# A nanobody interface on a bacterial pyrophosphokinase

The starting design is a 117-residue nanobody set against a helix and neighboring strands of bacterial 2-amino-4-hydroxy-6-hydroxymethyldihydropteridine pyrophosphokinase.

Target: MERVFIAIGSNKGRRSDNVIDALRKMERGIAIRKVSPFFTTPPAEGAKGGVFINGAIEGVTSLSPDKLLLFLHGIEKSMGREFPHKIGDERTIDLDIIFYGNRIIKTETLTIPHHRYRTRNFMVFPLYEIAPDISDPETGETISDIYLRLVKNGNY

Starting nanobody: QVQLVESGGGLVQAGDSLRLSCAASGRTFLLPTMGWFRQAPGKERERVASIHLIEGPTDYADSVKGRFTISRDNAKRTLYLQMNTLKPEDTAVYYCAATDIFKNKYWGQGTQVTVSS

In silico complex, binder last:
């Protein structure tokens, strides 16, 4: 069983319903321990659609990193089918692995810790709310350290 | 399993304020909706206010709009109802309620609020 942190985002349709549905589906493979508050954020660079809501969860899973990735992709795909006729182009749900225990994984299909999370307030701010004291296994920084750097630089 | 425990009820005079608290325990991370209901003697239970944990409007019964405020403290896992300008008609047992992501509903035991004129 490994401790995992998953980022959640939605900018399409009934965003809170999408998040609730994703949480329900994630319970099939992840024992959820914490859910952050959700933040309204503008679309990320190059993202289409409206305003996002973003949050994160902490959970425990017995799935390997590759199986966890496939599991989360399966959820994303299934939820695209549930809403296609309403809004064709936007993201119903985004699920990203931020951490998998203390592991550092860099393969063609999977990068853990998430390769861009340290510069993304929509990932760091939810993590700060639920796990400010955990350390990035690659850099040794805590989430609090990363949060404070983003706030100091005006990224909030 | 989720448990909800209300507190803060009591006897007050018309025009007074009172703050109800609802302490949530257990798997509270999976409660996208929480709210307050009340039941006066001989009447059906009615919704007073509701709040969404993720995103969505706060909602109030017409009879309390402008006087009551629902709020939540994520860190303390506590739901509040600030009740201002209380009237005798607000006399009831007040219940905290929540719905989880699996649509299971949870209720507290209730706390009595009595407003004398």
């Amino acid at each position: 069983m490994e401790r995992v942190f998953i980022a959640i985002g939605s900018n399409k349709g009934r965003r809170s319903d999408n998040v609730i549905d994703a949480l329900r589906k994630m319970e099939r493979g992840i024992a959820i321990r914490k859910v952050s508050p959700f933040f309204t954020t503008p679309p990320a660079e190059g993202a289409k659609g409206g305003v996002f809501i973003n949050g994160a969860i902490e959970g425990v899973t017995s799935l390997s990193p590759d199986k966890l990735l496939l599991f989360l992709h399966g959820i994303e795909k299934s939820m695209g089918r549930e809403f296609p006729h309403k809004i064709g182009d936007e993201r119903t749900i985004d699920l990203d692995i931020i951490f998998y225990g203390n592991r550092i994984i860099k393969t063609e299909t999977l990068t853990i810790p998430h390769h861009r999370y340290r510069t993304r307030n929509f990932m760091v701010f939810p993590l700060y709310e639920i796990a400010p004291d955990i350390s990035d296994p690659e850099t040794g920084e805590t989430i609090s350290d990363i949060y404070l750097r983003l706030v100091k630089n005006g990224n909030y | 399993q989720v448990q909800l425990v209300e507190s803060g009820g009591g006897l007050v005079q018309a025009g007074d304020s009172l703050r109800l608290s609802c302490a949530a325990s257990g798997r509270t991370f999976l409660l996208p909706t929480m709210g307050w209901f009340r039941q006066a003697p001989g009447k059906e239970r009615e919704r007073v206010a509701s709040i969404h944990l993720i995103e969505g409007p706060t909602d109030y019964a017409d009879s309390v709009k402008g006087r009551f405020t629902i709020s939540r403290d994520n860190a303390k896992r506590t739901l509040y109802l600030q009740m201002n300008t209380l009237k005798p008609e607000d006399t009831a047992v007040y219940y905290c309620a929540a719905t989880d992501i699996f649509k299971n509903k949870y209720w507290g035991q209730g706390t009595q609020v009595t407003v004398s004129s």

CDR1 reaches from the target's helix to its strand at Ile32–Val35. CDR2 sits by target Ser16, Ile20 and Phe38, while CDR3 lies along the helix from Ile20 to Glu27. Numbering is sequential along each chain and follows no antibody scheme.

All structures and binding outcomes here are computed, not measured. Each variant carries nanobody substitutions and is compared with the template, the best design so far.

## The strand and the helix beside it

Arg27 forms a salt bridge with target Glu27, and Ile54 nestles among target Ser16, Val19, Ile20 and Phe38. What does R27S + I54F do?

Prediction: Computed binding goes down, and no reliable pose emerges. Serine cannot keep the salt bridge, and phenylalanine may crowd the site; either could be responsible.

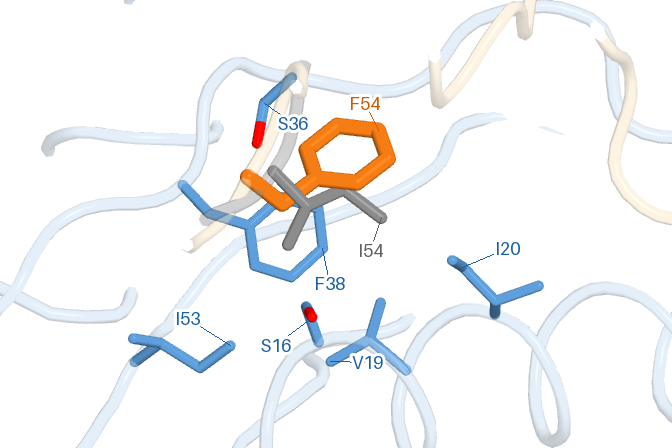
I54F overlaid on the template's pose near target Val19, Ile20 and Phe38, with the old side chain gray, the new one orange and target residues blue. In every panel, a dashed line is a polar contact in that particular model; only those that persist from model to model count as bonds in the text.

Phe29 rests on target Arg33, Lys34 and Val35. Ile101 touches target Ile20, Leu23 and Arg24, with a backbone hydrogen bond to Arg24. How does F29Q + I101D fare?

Prediction: The pair is predicted to be deleterious, leaving the placement uncertain. Both substitutions make nonpolar side chains polar, and aspartate may be costly to bury beside target Ile20 and Leu23.

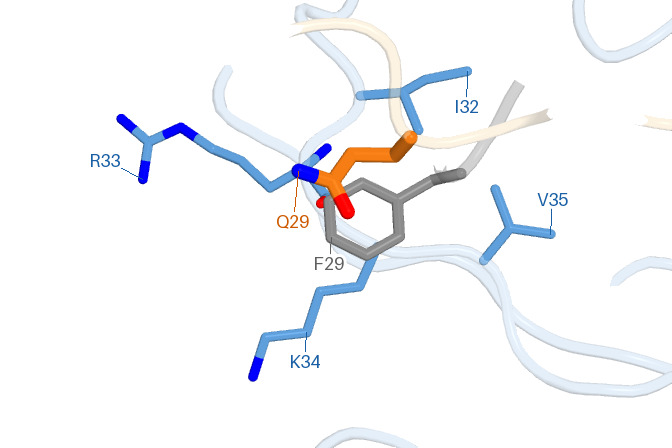
F29Q overlaid on the template's pose beside target Arg33, Lys34 and Val35.

Arg27 pairs with target Glu27, while Phe102 lies against target Arg24 and Glu27. What follows from R27A + F102L?

Prediction: Predicted affinity is lower, without a dependable pose. Losing the positive charge or the flat ring could each loosen the hold around target Glu27.

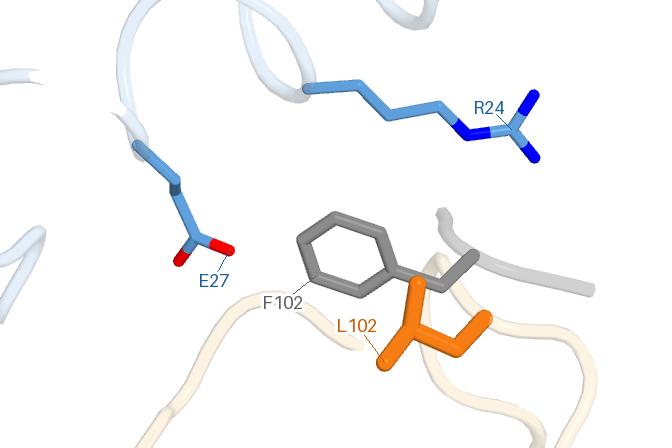
F102L beside target Arg24 and Glu27.

Phe29 covers target Arg33 through Val35, and Pro32 touches target Ile20. What happens with F29V + P32V?

Prediction: Computed binding goes up sharply, and this variant becomes the template. Both valines keep their predecessors' partners, and nanobody Leu30 gains contact with target Glu27. A smaller residue at 29 and the release of proline's backbone constraint may let CDR1 settle better, though their contributions cannot be separated.

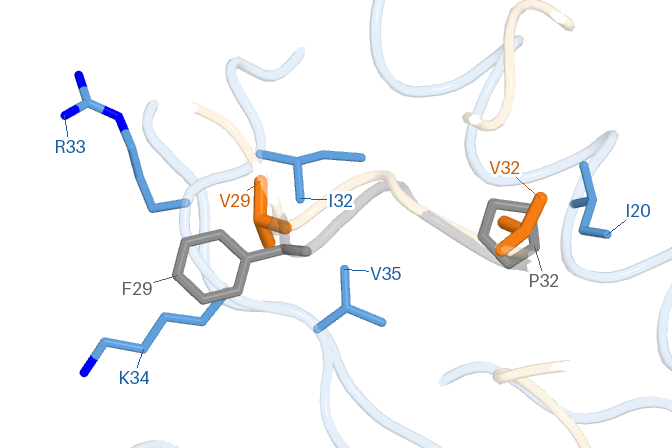
F29V + P32V with target Ile20 and Ile32 through Val35.

## Around target Ser16 and Ile20

His52 only grazes target Ser16 and Ile20, whereas Ile101 sits against target Ile20, Leu23 and Arg24. What is the effect of H52R + I101Y?

Prediction: Predicted affinity is much lower, and the model finds no convincing arrangement. Both replacements are larger and may not fit against the helix.

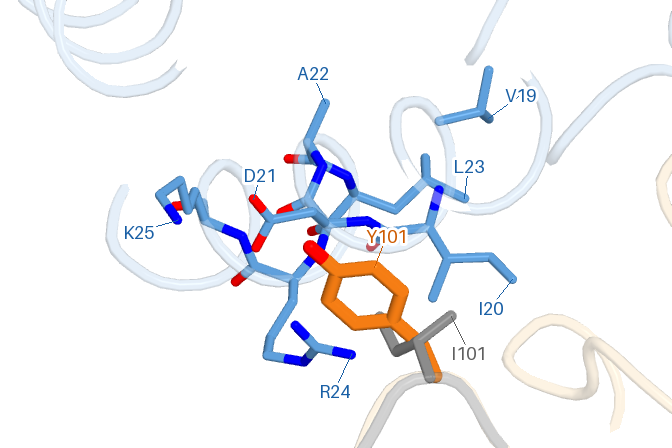
I101Y overlaid on the template's pose near target Ile20, Leu23 and Arg24.

Leu30 contacts target Glu27 and Ile32, and Ile54 occupies the patch around target Val19, Ile20 and Phe38. How does L30Y + I54T compare?

Prediction: This pair is predicted to be strongly deleterious, with no trustworthy pose. Threonine keeps isoleucine's branching but brings a hydroxyl to a greasy site, and tyrosine may be too bulky at 30.

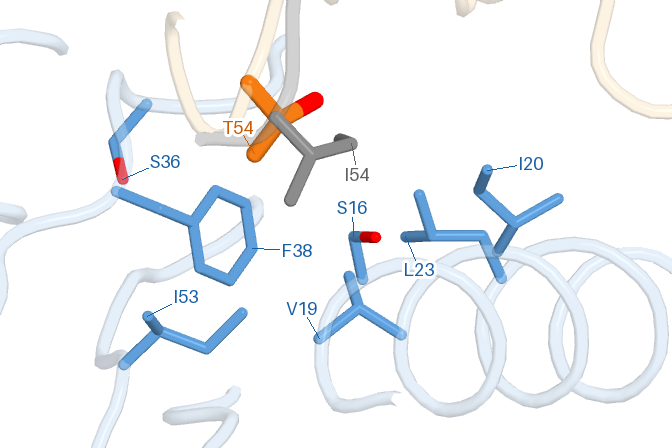
I54T overlaid on the template's pose among target Ser16, Val19, Ile20 and Phe38.

Val32 and Ile54 both touch target Ile20. What about V32L + I54T?

Prediction: Computed binding goes down steeply, and the pose is unresolved. A second loss with Thr54 casts suspicion on it, although the longer Leu32 could also interfere.

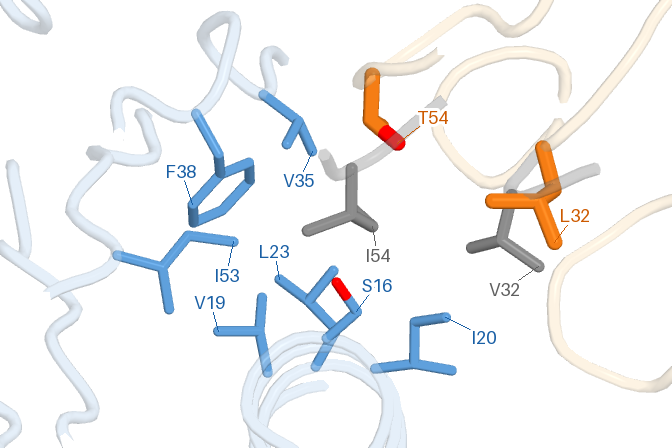
V32L + I54T around target Val19, Ile20 and Phe38.

His52 brushes target Ser16 and Ile20. Glu55 forms a salt bridge with target Arg15, hydrogen-bonds to the backbone of target Ser16 and touches target Ile53. What does H52Q + E55L do?

Prediction: Predicted affinity is higher, and both substitutions enter the template. Gln52 hydrogen-bonds to target Ser16, while Leu55 lies against target Phe38 and Ile53. Together, the new bond and the nonpolar contact apparently outweigh glutamate's polar interactions.

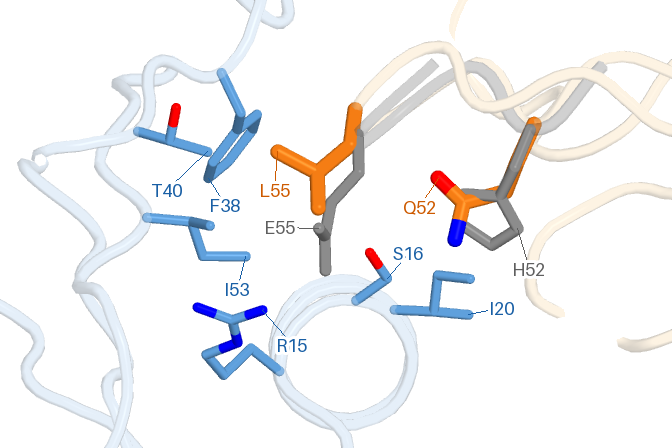
H52Q + E55L near target Arg15, Ser16, Phe38 and Ile53.

## Strand contacts and their partners in CDR2 and CDR3

Val29 now touches target Lys34 and Val35, and Ile54 meets target Val19, Ile20 and Phe38. What comes of V29F + I54F?

Prediction: A large drop in computed binding accompanies an uncertain pose. Phenylalanine at 29 was accommodated in the starting design, so crowding at 54 is a plausible cause, though undoing Val29 may also cost something.

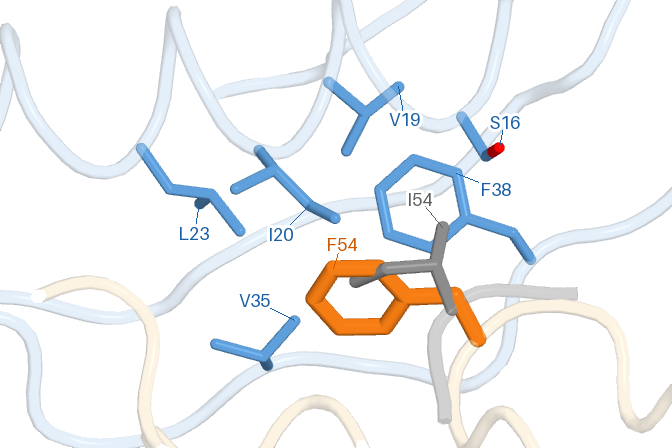
I54F among target Val19, Ile20, Leu23 and Phe38.

Val29 sits on target Lys34 and Val35, and Phe102 on target Arg24 and Glu27. How does V29T + F102M fare?

Prediction: Predicted affinity is far lower. Thr29 only skims target Arg33 and Val35, and Met102 keeps target Glu27 but loses Arg24. The nanobody's Arg27 salt bridge disappears, as do contacts from Leu30 to target Glu27 and from Ile101 to target Ile20. Meanwhile, Gln52 gains target Ile20 and Leu55 gains target Phe39. This suggests that the nanobody shifts when polarity is added at 29 and the ring is removed at 102.

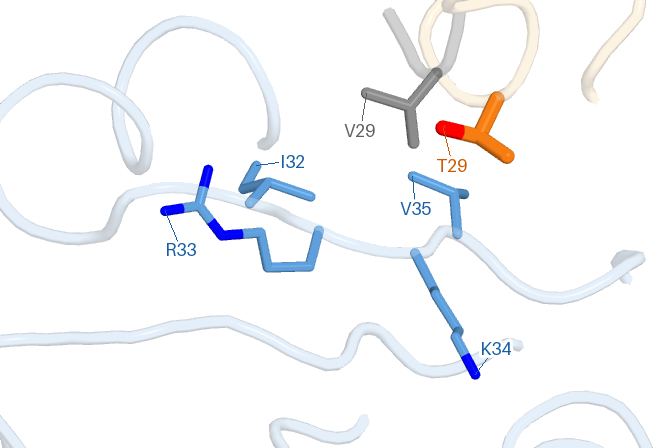
V29T beside target Ile32 through Val35.

Val29 contacts target Lys34 and Val35, while Leu55 covers target Phe38 and Ile53. What is expected of V29P + L55E?

Prediction: The combination is predicted to be highly deleterious, and no clear placement is found. Proline may distort CDR1, and glutamate, though workable in earlier templates, gives up leucine's nonpolar surface.

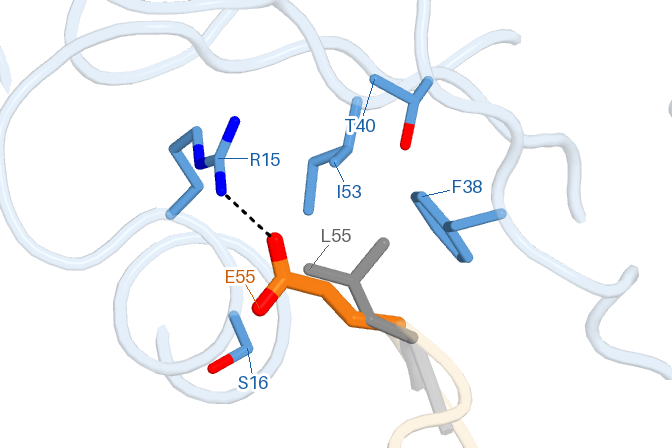
L55E near target Arg15, Ser16, Phe38 and Ile53.

Gln52 hydrogen-bonds to target Ser16, and Ile101 rests on target Ile20, Leu23 and Arg24. What does Q52L + I101Y bring?

Prediction: Computed binding goes down markedly, with no credible pose. Leucine's side chain cannot make the hydrogen bond, and tyrosine at 101 again accompanies a loss, perhaps through crowding.

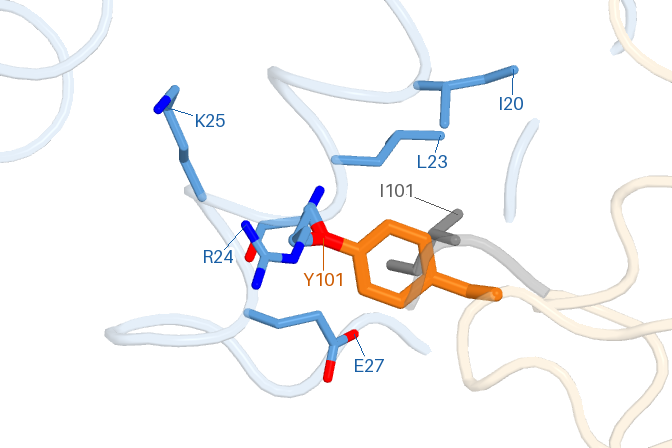
I101Y near target Ile20, Leu23, Arg24 and Glu27.

## The helix face and the Phe38 patch

Pro57 has no persistent target contact, while Phe102 lies against target Arg24 and Glu27. What happens with P57T + F102Y?

Prediction: The pair is predicted to be beneficial and is carried into the template. Tyr102 keeps the contact with target Arg24 and hydrogen-bonds to target Glu27, a plausible source of the gain. Thr57 makes no steady contact either, so contacts cannot explain any share it has.

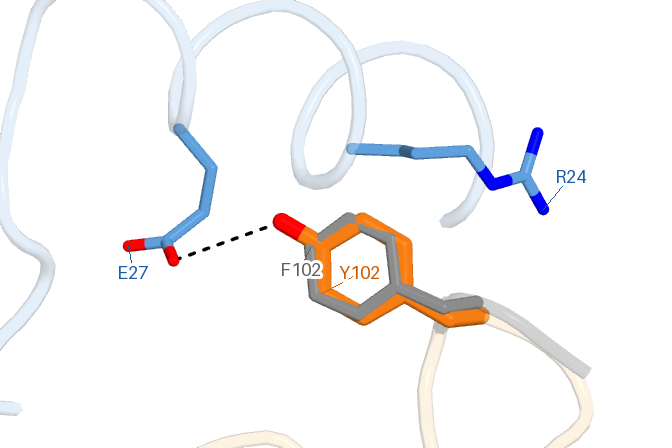
F102Y beside target Arg24 and Glu27.

Ile54 touches target Ser16, Val19, Ile20 and Phe38, and now shares a backbone-to-backbone hydrogen bond with Phe38. Ile101 still meets target Ile20, Leu23 and Arg24. How does I54Q + I101W compare?

Prediction: Predicted affinity is much lower, and the placement is unreliable. A polar amide at 54 and a large indole at 101 both seem poor matches for sites that accommodate isoleucine.

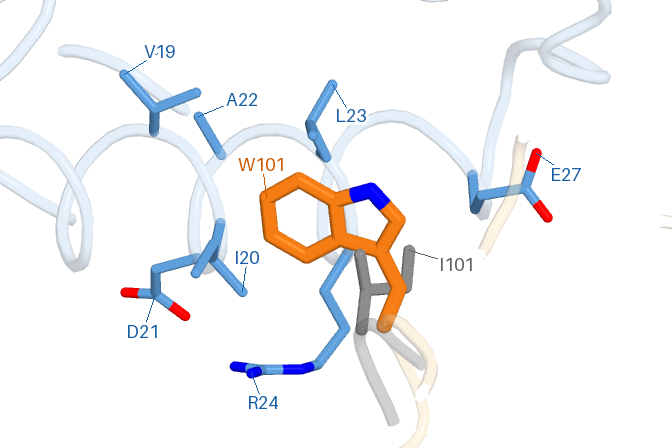
I101W overlaid on the template's pose near target Ile20, Leu23 and Arg24.

Val32 touches target Ile20, and Leu55 lies against target Phe38 and Ile53. What does V32I + L55D do?

Prediction: Computed binding goes down. Ile32 of the nanobody still touches target Ile20. Asp55 hydrogen-bonds to target Ser16, but leucine's contacts vanish, as does the bond from Gln52 to that serine. Aspartate probably trades away nonpolar contact while merely replacing an existing hydrogen bond.

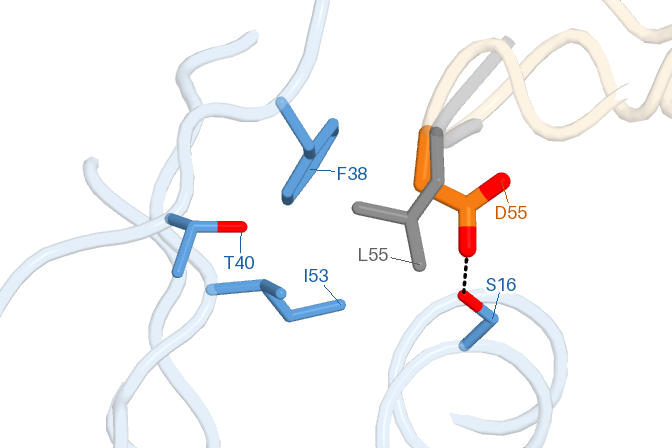
L55D near target Ser16, Phe38 and Ile53.

## What this target wants

The best design carries F29V + P32V + H52Q + E55L + P57T + F102Y. Its modelled interface is confident, and its predicted affinity is far higher than that of the starting design.

Final nanobody: QVQLVESGGGLVQAGDSLRLSCAASGRTVLLVTMGWFRQAPGKERERVASIQLILGTTDYADSVKGRFTISRDNAKRTLYLQMNTLKPEDTAVYYCAATDIYKNKYWGQGTQVTVSS

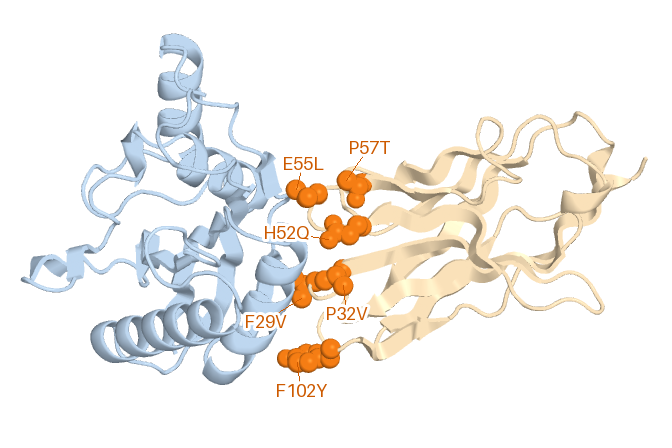
The final complex, with the target pale blue, the nanobody pale orange and side chains that differ from the start shown as orange spheres.

The predictions favor medium-sized, branched, nonpolar side chains at the center of the interface. Nanobody Val32, Ile54 and Ile101 surround target Ile20, and Leu55 extends the coverage to target Phe38 and Ile53. Along the target's strand, compact Val29 meets Arg33 and Lys34, while Leu30 meets Ile32.

Polar groups are favored where they have a partner: Gln52 with target Ser16, and Arg27 and Tyr102 with target Glu27. Arg27 also hydrogen-bonds to the backbone of target Ile32, and the Tyr102 ring rests on target Arg24.

The predictions argue against aromatic or polar replacements at nanobody positions 54 and 101, polar residues or proline at 29, acids at 55, and removing the charge at 27 or the ring at 102. Because every substitution comes paired with another, each single-position preference remains an inference.